# Shaping a minibinder against FtrB

The target is the transcriptional activator FtrB from Planctomycetota, or possibly one domain of it. The site is mostly helical, mixing nonpolar side chains with arginines.

Target sequence: MKPDDTDPLNSIGIGDGLCGTDRTRLRRLAVTVDCDAADTIFREGERHPFVYWVVEGQVSLEMATSGTNMQPLITLATGDLLAWSALLTNRRMSATANTTEPTRLLRFQTDELLALCSVNHEIGYHVMQHIAAQLAQRLLATRLQMLDLFRHPTTTSAEPIQ

The starting binder, 69 residues in two helices: SIEELIPLKNLRKLKKDIHKDVTEVIDMLYNVFGMSKKDYDEFMSEVKDEYKELMKLINKAIDYVKRQM

The two are predicted to dock like this:
């Protein structure tokens, strides 16, 4: 039987390639969290024992610049990993996460997810492959944002709207 | 400008945080799963490339900001 369109694992891709039994084991750890627009999920510097994937909606990761100003680093959408630092024991959040529209998240307790991955190597392989890909995407997005700042520091050129 | 948006302290913090995050993913892959070198190389090759390029850019930004001080 096909997973139906309402299964949040379908939206985020971490269950791709898992057999139905392993997919169910992963799904059992997941909790759906619904946020309004402009909700704060976690703050920079906070210890946070959950990792999330965005099922639907949009999350802005922001870092303090100078004074009270915040700089958006990246925008996260469906399939994107949020709070990945929580997978790393005793780590503090490196950015503040705010929703920019109504957002549905799939939440995992980090210790439970890592325990499952360590005892079920098929799940562990697929989850870790996904995390590595998300990290690479995150690093690339950060680099492109910084390159854009160097290329267009104060001058606006006519760029196509895309 | 880069100076206006990203103070030197924040650039150094960004650099440190990225290094820490990448290092700890590496440790997780090796220490939690006992991952083979082949699987590690497959998963982390793109991460290593992006990490190297990002660190080069951050170092350029730091140097630029220091020269403006």
């Amino acid at each position: 039987m096909k997973p139906d369109d309402t299964d949040p694992l379908n939206s985020i891709g971490i269950g791709d390639g898992l057999c139905g039994t392993d997919r169910t084991r992963l799904r059992r750890l997941a909790v759906t969290v619904d946020c309004d627009a402009a909700d704060t999920i976690f703050r920079e510097g906070e210890r946070h024992p959950f990792v999330y994937w965005v099922v639907e909606g949009q999350v802005s990761l922001e870092m303090a610049t100078s004074g009270t100003n915040m700089q958006p680093l990246i925008t996260l959408a469906t399939g994107d990993l949020l709070a990945w630092s929580a997978l790393l024991t005793n780590r503090r959040m490196s950015a503040t996460a705010n929703t920019t529209e109504p957002t549905r998240l799939l939440r995992f307790q980090t210790d439970e997810l890592l325990a499952l991955c360590s005892v079920n190597h098929e799940i562990g392989y697929h989850v870790m492959q996904h995390i590595a890909a998300q990290l690479a995407q995150r690093l690339l997005a950060t680099r492109l944002q910084m390159l854009d700042l160097f290329r267009h520091p104060t001058t606006t050129s006519a760029e196509p709207i895309q | 400008s880069i100076e206006e948006l990203i103070p030197l302290k924040n650039l150094r913090k960004l650099k440190k945080d990225i290094h820490k995050d990448v290092t700890e993913v590496i440790d997780m892959l090796y220490n939690v799963f006992g991952m083979s070198k082949k699987d590690y190389d497959e998963f982390m090759s793109e991460v290593k490339d992006e990490y190297k390029e990002l660190m080069k850019l951050i170092n350029k930004a730091i140097d630029y900001v220091k020269r403006q001080m």

All structures and outcomes here come from computation, not experiment. Each mutant is compared with the parent, the best design so far. Substitutions are always in the binder, and FtrB residues are marked "target".

## Mutant 1

Phe43 touches target Tyr125 and Gln129, Glu50 forms a salt bridge with target Arg143, and Leu57 meets target Arg143, Met146, Leu147 and Phe150. Up, down, or flat: predicted binding after p.Phe43Asn + p.Glu50Thr + p.Leu57Met?

Result: Far down, with no reliable pose. Losing an aromatic ring and a charge pair could contribute, but no substitution is isolated.

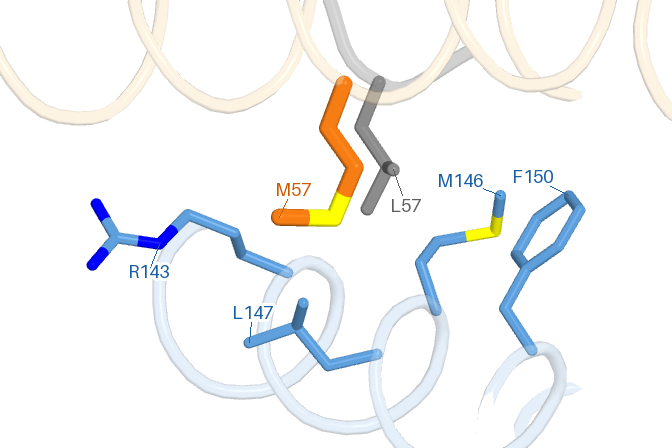
p.Leu57Met (old side chain gray, new orange) with target Arg143, Met146, Leu147 and Phe150 (blue). In every panel, a dashed line is a polar contact in that particular model; the text follows the consensus of the predictions, so the two can differ.

## Mutant 2

Val22 rests on target Leu135. Is p.Val22Leu harmful or helpful to the modelled complex?

Result: Harmful. Leu22 only grazes target Leu135, and Glu24 loses its salt bridge to target Arg91. The longer side chain may fit this pose poorly.

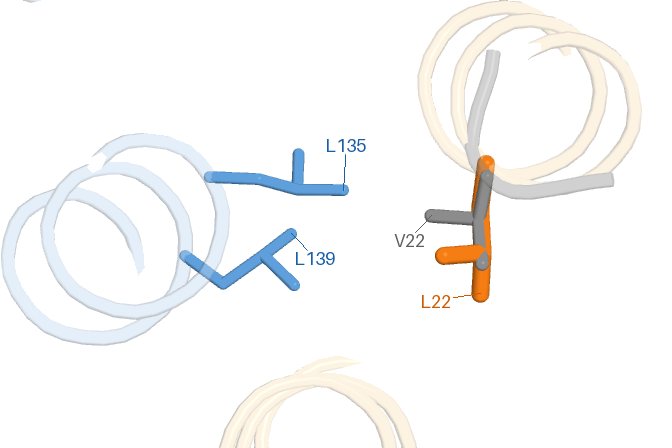
p.Val22Leu with target Leu135 and Leu139.

## Mutant 3

Ile2 touches target Leu149 and Phe150, Leu14 brushes target Met146, and Leu54 meets target Leu139, Thr142 and Arg143. After p.Ile2Phe + p.Leu14Tyr + p.Leu54Thr, is the binder predicted to bind more or less avidly?

Result: Less avidly, it seems. The pose is too uncertain to show why.

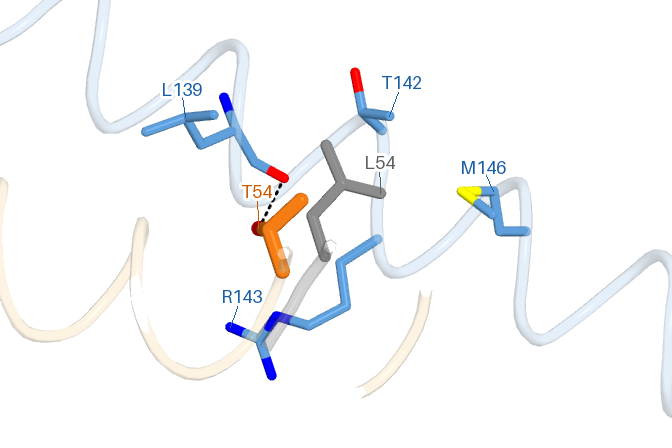
p.Leu54Thr with target Leu139, Thr142, Arg143 and Met146.

## Mutant 4

Asn10 scarcely reaches target Ala64, Thr65 and Ser66. How does p.Asn10Leu affect predicted affinity?

Result: Predicted affinity increases greatly, and this mutant becomes the parent. Leu10 lies against target Gln71, and Leu14 gains target Thr142, although Ile2, Leu5 and Lys20 lose contacts. Leucine is probably easier to bury against this strand than an amide lacking hydrogen-bond partners.

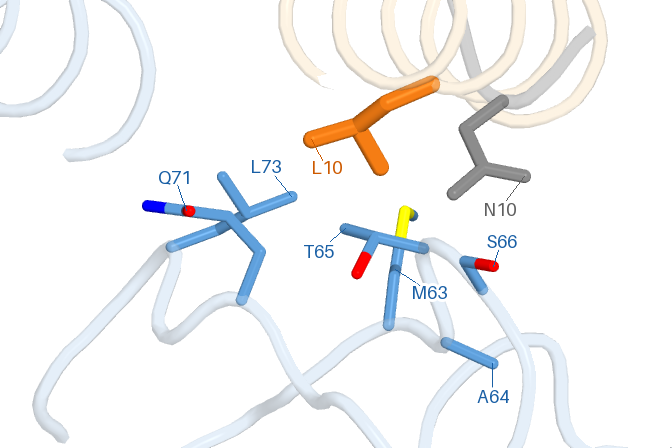
p.Asn10Leu with target Met63 through Ser66, Gln71 and Leu73.

## Mutant 5

Val25 touches target Leu135. Does p.Val25Ile retain less predicted affinity than the parent?

Result: Yes, far less. Ile25 adds target Trp84 and Leu88, but Leu14 loses target Thr142 and Phe33 loses target His121. In this pose, the extra methyl group may nudge the helix away from other partners.

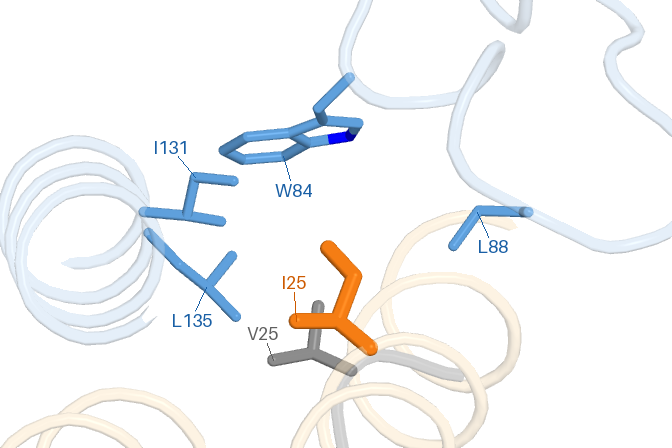
p.Val25Ile with target Trp84, Leu88, Ile131 and Leu135.

## Mutant 6

Glu53 lies against target Arg143. Up, down, or flat: predicted binding after p.Glu53Gln?

Result: Down. Gln53 keeps the contact, while Phe33 trades target His121 for target Leu114. Glutamine is similar in size but neutral, suggesting that negative charge helps beside the arginine.

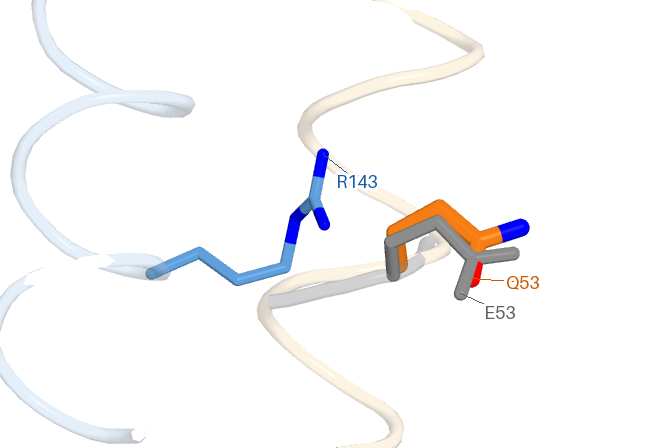
p.Glu53Gln with target Arg143.

## Mutant 7

Pro7 and Val32 lack stable target contacts, while Val25 touches target Leu135. Is p.Pro7Phe + p.Val25Ile + p.Val32Ile harmful or helpful to the modelled complex?

Result: Very harmful, and no dependable pose emerges. Ile25, already costly alone, may be sufficient explanation.

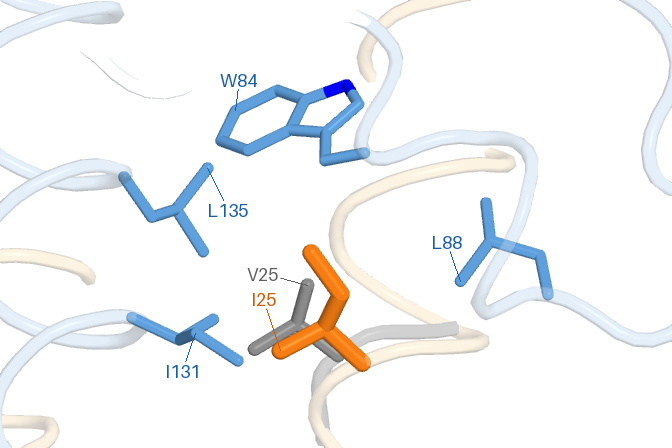
p.Val25Ile with target Trp84, Leu88, Ile131 and Leu135.

## Mutant 8

Asp17 grazes target Met63 and Ser94, Phe43 touches target Tyr125, Met128 and Gln129, and Leu54 meets target Leu139, Thr142 and Arg143. After p.Asp17Gly + p.Phe43Trp + p.Leu54Phe, is the binder predicted to bind more or less avidly?

Result: Far less avidly, it seems, despite new hydrogen bonds elsewhere. Gly17 makes no lasting contact, Trp43 keeps the same partners, and Phe54 sits on target Thr142 and Met146. Glycine may loosen the helix, or the larger rings may fit awkwardly.

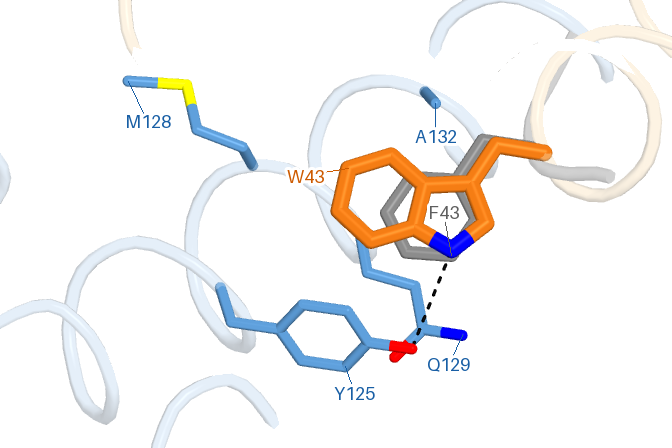
p.Phe43Trp with target Tyr125, Met128, Gln129 and Ala132.

## Mutant 9

Leu10, Asp21 and Val22 touch target Gln71, Trp84 and Leu135, respectively. Does p.Leu10Val + p.Asp21Phe + p.Val22Trp retain less predicted affinity than the parent?

Result: Yes, far less, and the binder cannot be placed reliably. Shortening Leu10 and adding two adjacent rings are both plausible causes.

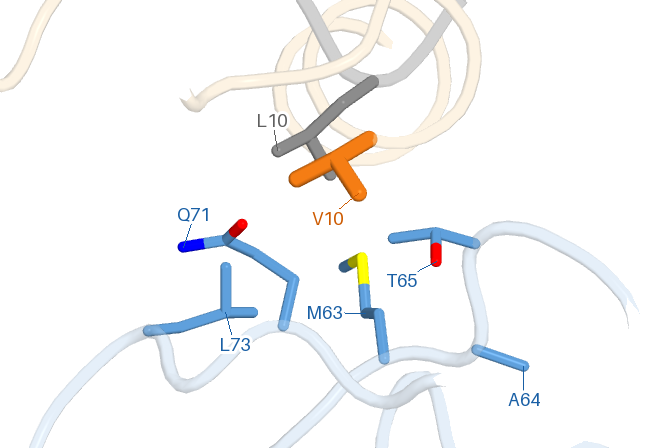
p.Leu10Val with target Met63, Ala64, Thr65, Gln71 and Leu73.

## Mutant 10

Pro7 has no regular partner, Val22 touches target Leu135, and Glu50 lies on target Leu139 and Leu140 while pairing with target Arg143. How does p.Pro7Phe + p.Val22Leu + p.Glu50Asn affect predicted affinity?

Result: Predicted affinity increases greatly, and all three substitutions carry forward. The binder shifts. Phe7 meets target Gln71, Leu73 and Ile161, Leu22 covers target Ala132, Leu135 and Ala136, and Asn50 hydrogen-bonds to target Arg143. Leu14 gains target Leu73 and Ile74, and Lys15 hydrogen-bonds to the backbone of target Arg138, while Lys13 loses its salt bridge to target Glu44.

Broader nonpolar packing probably helps, though no single substitution can be credited. Leu22 was harmful alone, so its effect appears to depend on context.

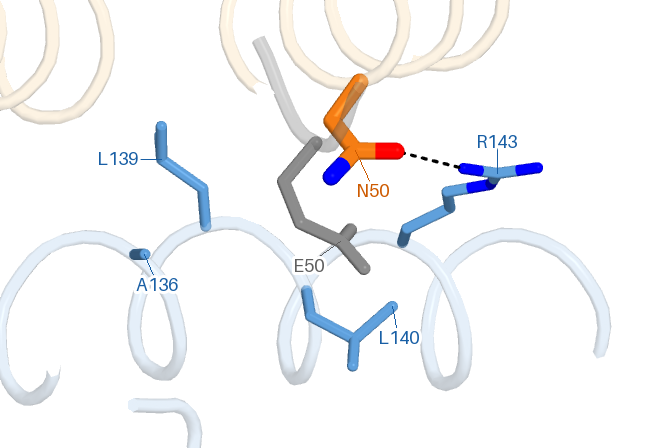
p.Glu50Asn with target Ala136, Leu139, Leu140 and Arg143.

## Mutant 11

Leu22 covers target Ala132, Leu135 and Ala136. Up, down, or flat: predicted binding after p.Leu22Ala?

Result: Flat, so the parent stays. Ala22 keeps only target Leu135. New contacts, Met35 with target Tyr125 and Leu54 with target Leu139, may compensate.

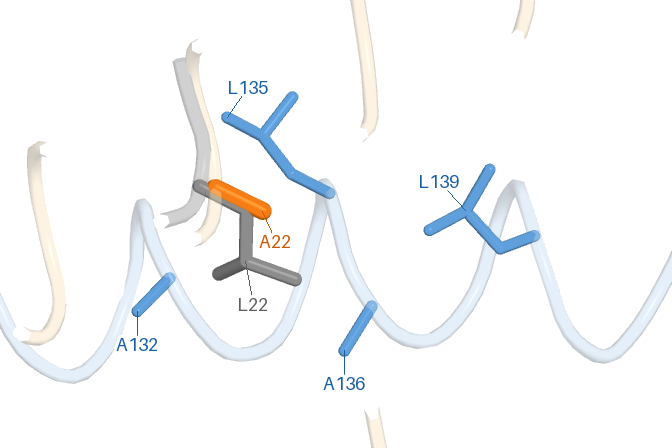
p.Leu22Ala with target Ala132, Leu135, Ala136 and Leu139.

## Mutant 12

Val25 touches target Leu88, Met128, Ile131 and Ala132, Leu29 meets target Tyr125, Met128 and Gln129, and Asn31 has no stable partner. Is p.Val25Ile + p.Leu29Gln + p.Asn31Lys harmful or helpful to the modelled complex?

Result: Neither; roughly neutral. Ile25 keeps target Ile131 and Ala132, Gln29 hydrogen-bonds to the backbone of target Tyr125, and Lys31 stays unengaged. The shifted pose or the accompanying substitutions may explain why isoleucine is now tolerated.

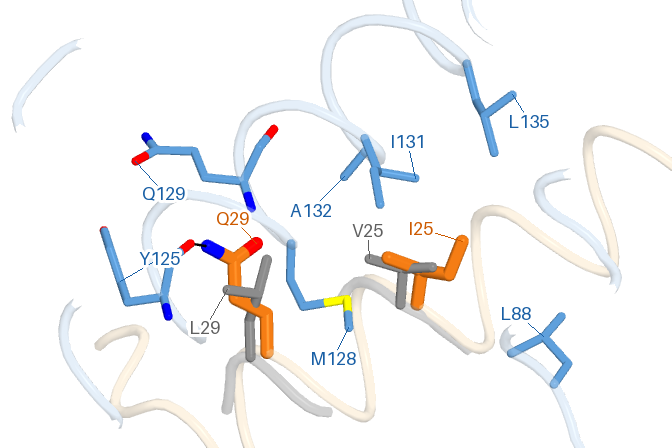
p.Val25Ile + p.Leu29Gln with target Leu88, Tyr125, Met128, Gln129, Ile131 and Ala132.

## Mutant 13

Leu10 touches target Met63, Gln71 and Leu73, Asp21 hydrogen-bonds to target Trp84 and Ser85, and Glu24 rests on target Leu88. After p.Leu10Tyr + p.Asp21Tyr + p.Glu24Asn, is the binder predicted to bind more or less avidly?

Result: Less avidly, it seems. Tyr10 loses target Gln71, Tyr21 makes contact without those hydrogen bonds, and Asn24 hardly reaches target Leu88. Ile6, Leu14 and Lys15 also lose contacts, suggesting a less well seated helix.

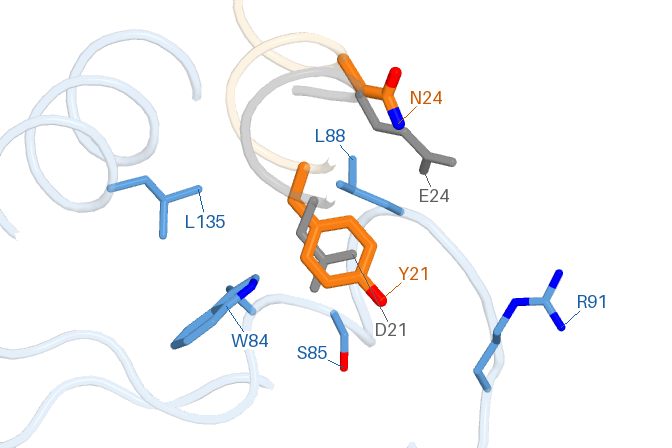
p.Asp21Tyr + p.Glu24Asn with target Trp84, Ser85, Leu88 and Arg91.

## Mutant 14

Glu24 rests on target Leu88. How does p.Glu24Gln affect predicted affinity?

Result: No discernible effect. Gln24 keeps the contact, so charge seems dispensable here.

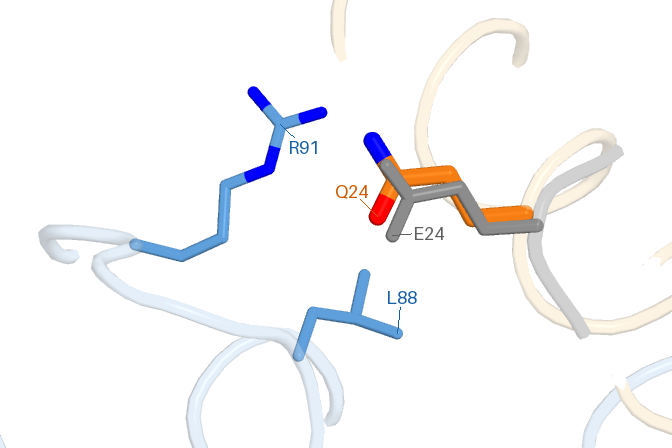
p.Glu24Gln with target Leu88 and Arg91.

## Mutant 15

The parent still has Glu24 against target Leu88. Does p.Glu24Tyr retain less predicted affinity?

Result: No, about the same. Tyr24 keeps that contact, though Ile18 loses target Arg138. This position apparently has room for a ring but gains little from one.

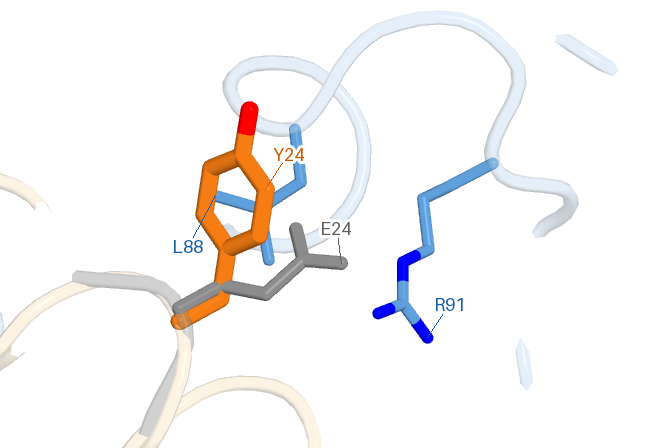
p.Glu24Tyr with target Leu88 and Arg91.

## Mutant 16

Phe33 nestles among target Cys117, His121, Gly124, Tyr125 and Met128. Glu53 touches target Arg143, and Lys60 target Phe150. Up, down, or flat: predicted binding after p.Phe33Asp + p.Glu53Lys + p.Lys60His?

Result: Far down, with no trustworthy pose. Burying aspartate in place of a ring is probably costly, and Lys53 may repel the arginine, but the effects cannot be separated.

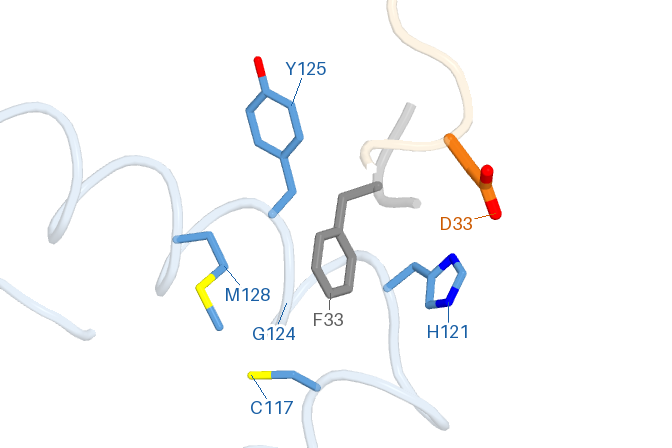
p.Phe33Asp, overlaid on the parent's pose, with target Cys117, His121, Gly124, Tyr125 and Met128.

## Mutant 17

Asp21 hydrogen-bonds to target Trp84 and Ser85 and touches target Leu88. Is p.Asp21Phe harmful or helpful to the modelled complex?

Result: Neither; roughly neutral. Phe21 touches those residues plus target Leu87, Ile131 and Leu135. This added packing may offset the lost hydrogen bonds and the loss of Lys15 and Ile18 contacts with target Arg138.

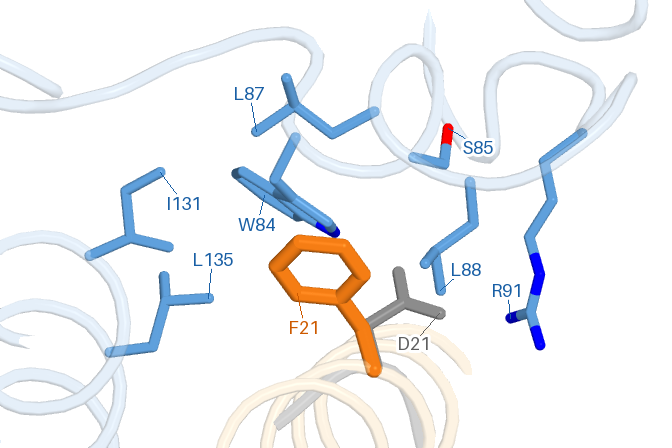
p.Asp21Phe with target Trp84, Ser85, Leu87, Leu88, Ile131 and Leu135.

## The best design

Mutant 10 is best overall. It carries p.Pro7Phe + p.Asn10Leu + p.Val22Leu + p.Glu50Asn, has a confidently modelled interface, and is predicted to bind far better than the start.

Final sequence: SIEELIFLKLLRKLKKDIHKDLTEVIDMLYNVFGMSKKDYDEFMSEVKDNYKELMKLINKAIDYVKRQM

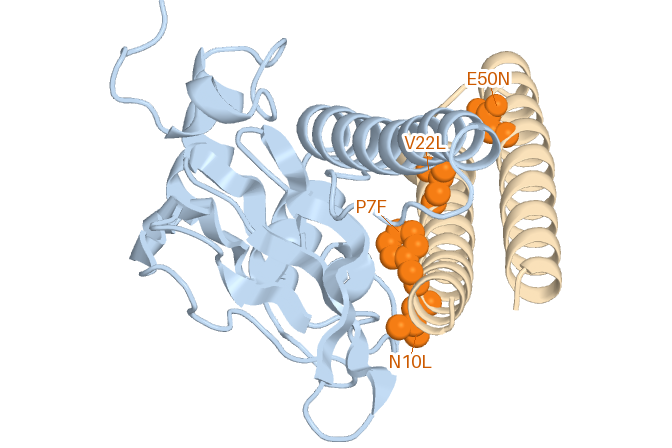
The final complex, with target pale blue, binder pale orange and substituted side chains as orange spheres.

## What FtrB wants from a binder

The predictions favor nonpolar Phe7, Leu10 and Leu14 against the strands around target Leu73, with only Leu10 shown to help by itself. Ile18, Val25, Leu29 and aromatic Phe33 continue that face across the target's helices. The second binder helix adds nonpolar Phe43, Leu54 and Leu57, and offers target Arg143 a hydrogen bond from Asn50 and a negative charge from Glu53. Most of these assignments rest on contacts or combined substitutions.

In the final pose, position 21 accepts aspartate or phenylalanine, 22 leucine or alanine, and 24 glutamate, glutamine or tyrosine. The predictions argue against neutralizing Glu53 and, less certainly, against polar replacements at 33, 43 and 54 or glycine at 17. Extra bulk at 22 and 25 needs checking in each pose, since more contact does not always improve predicted binding.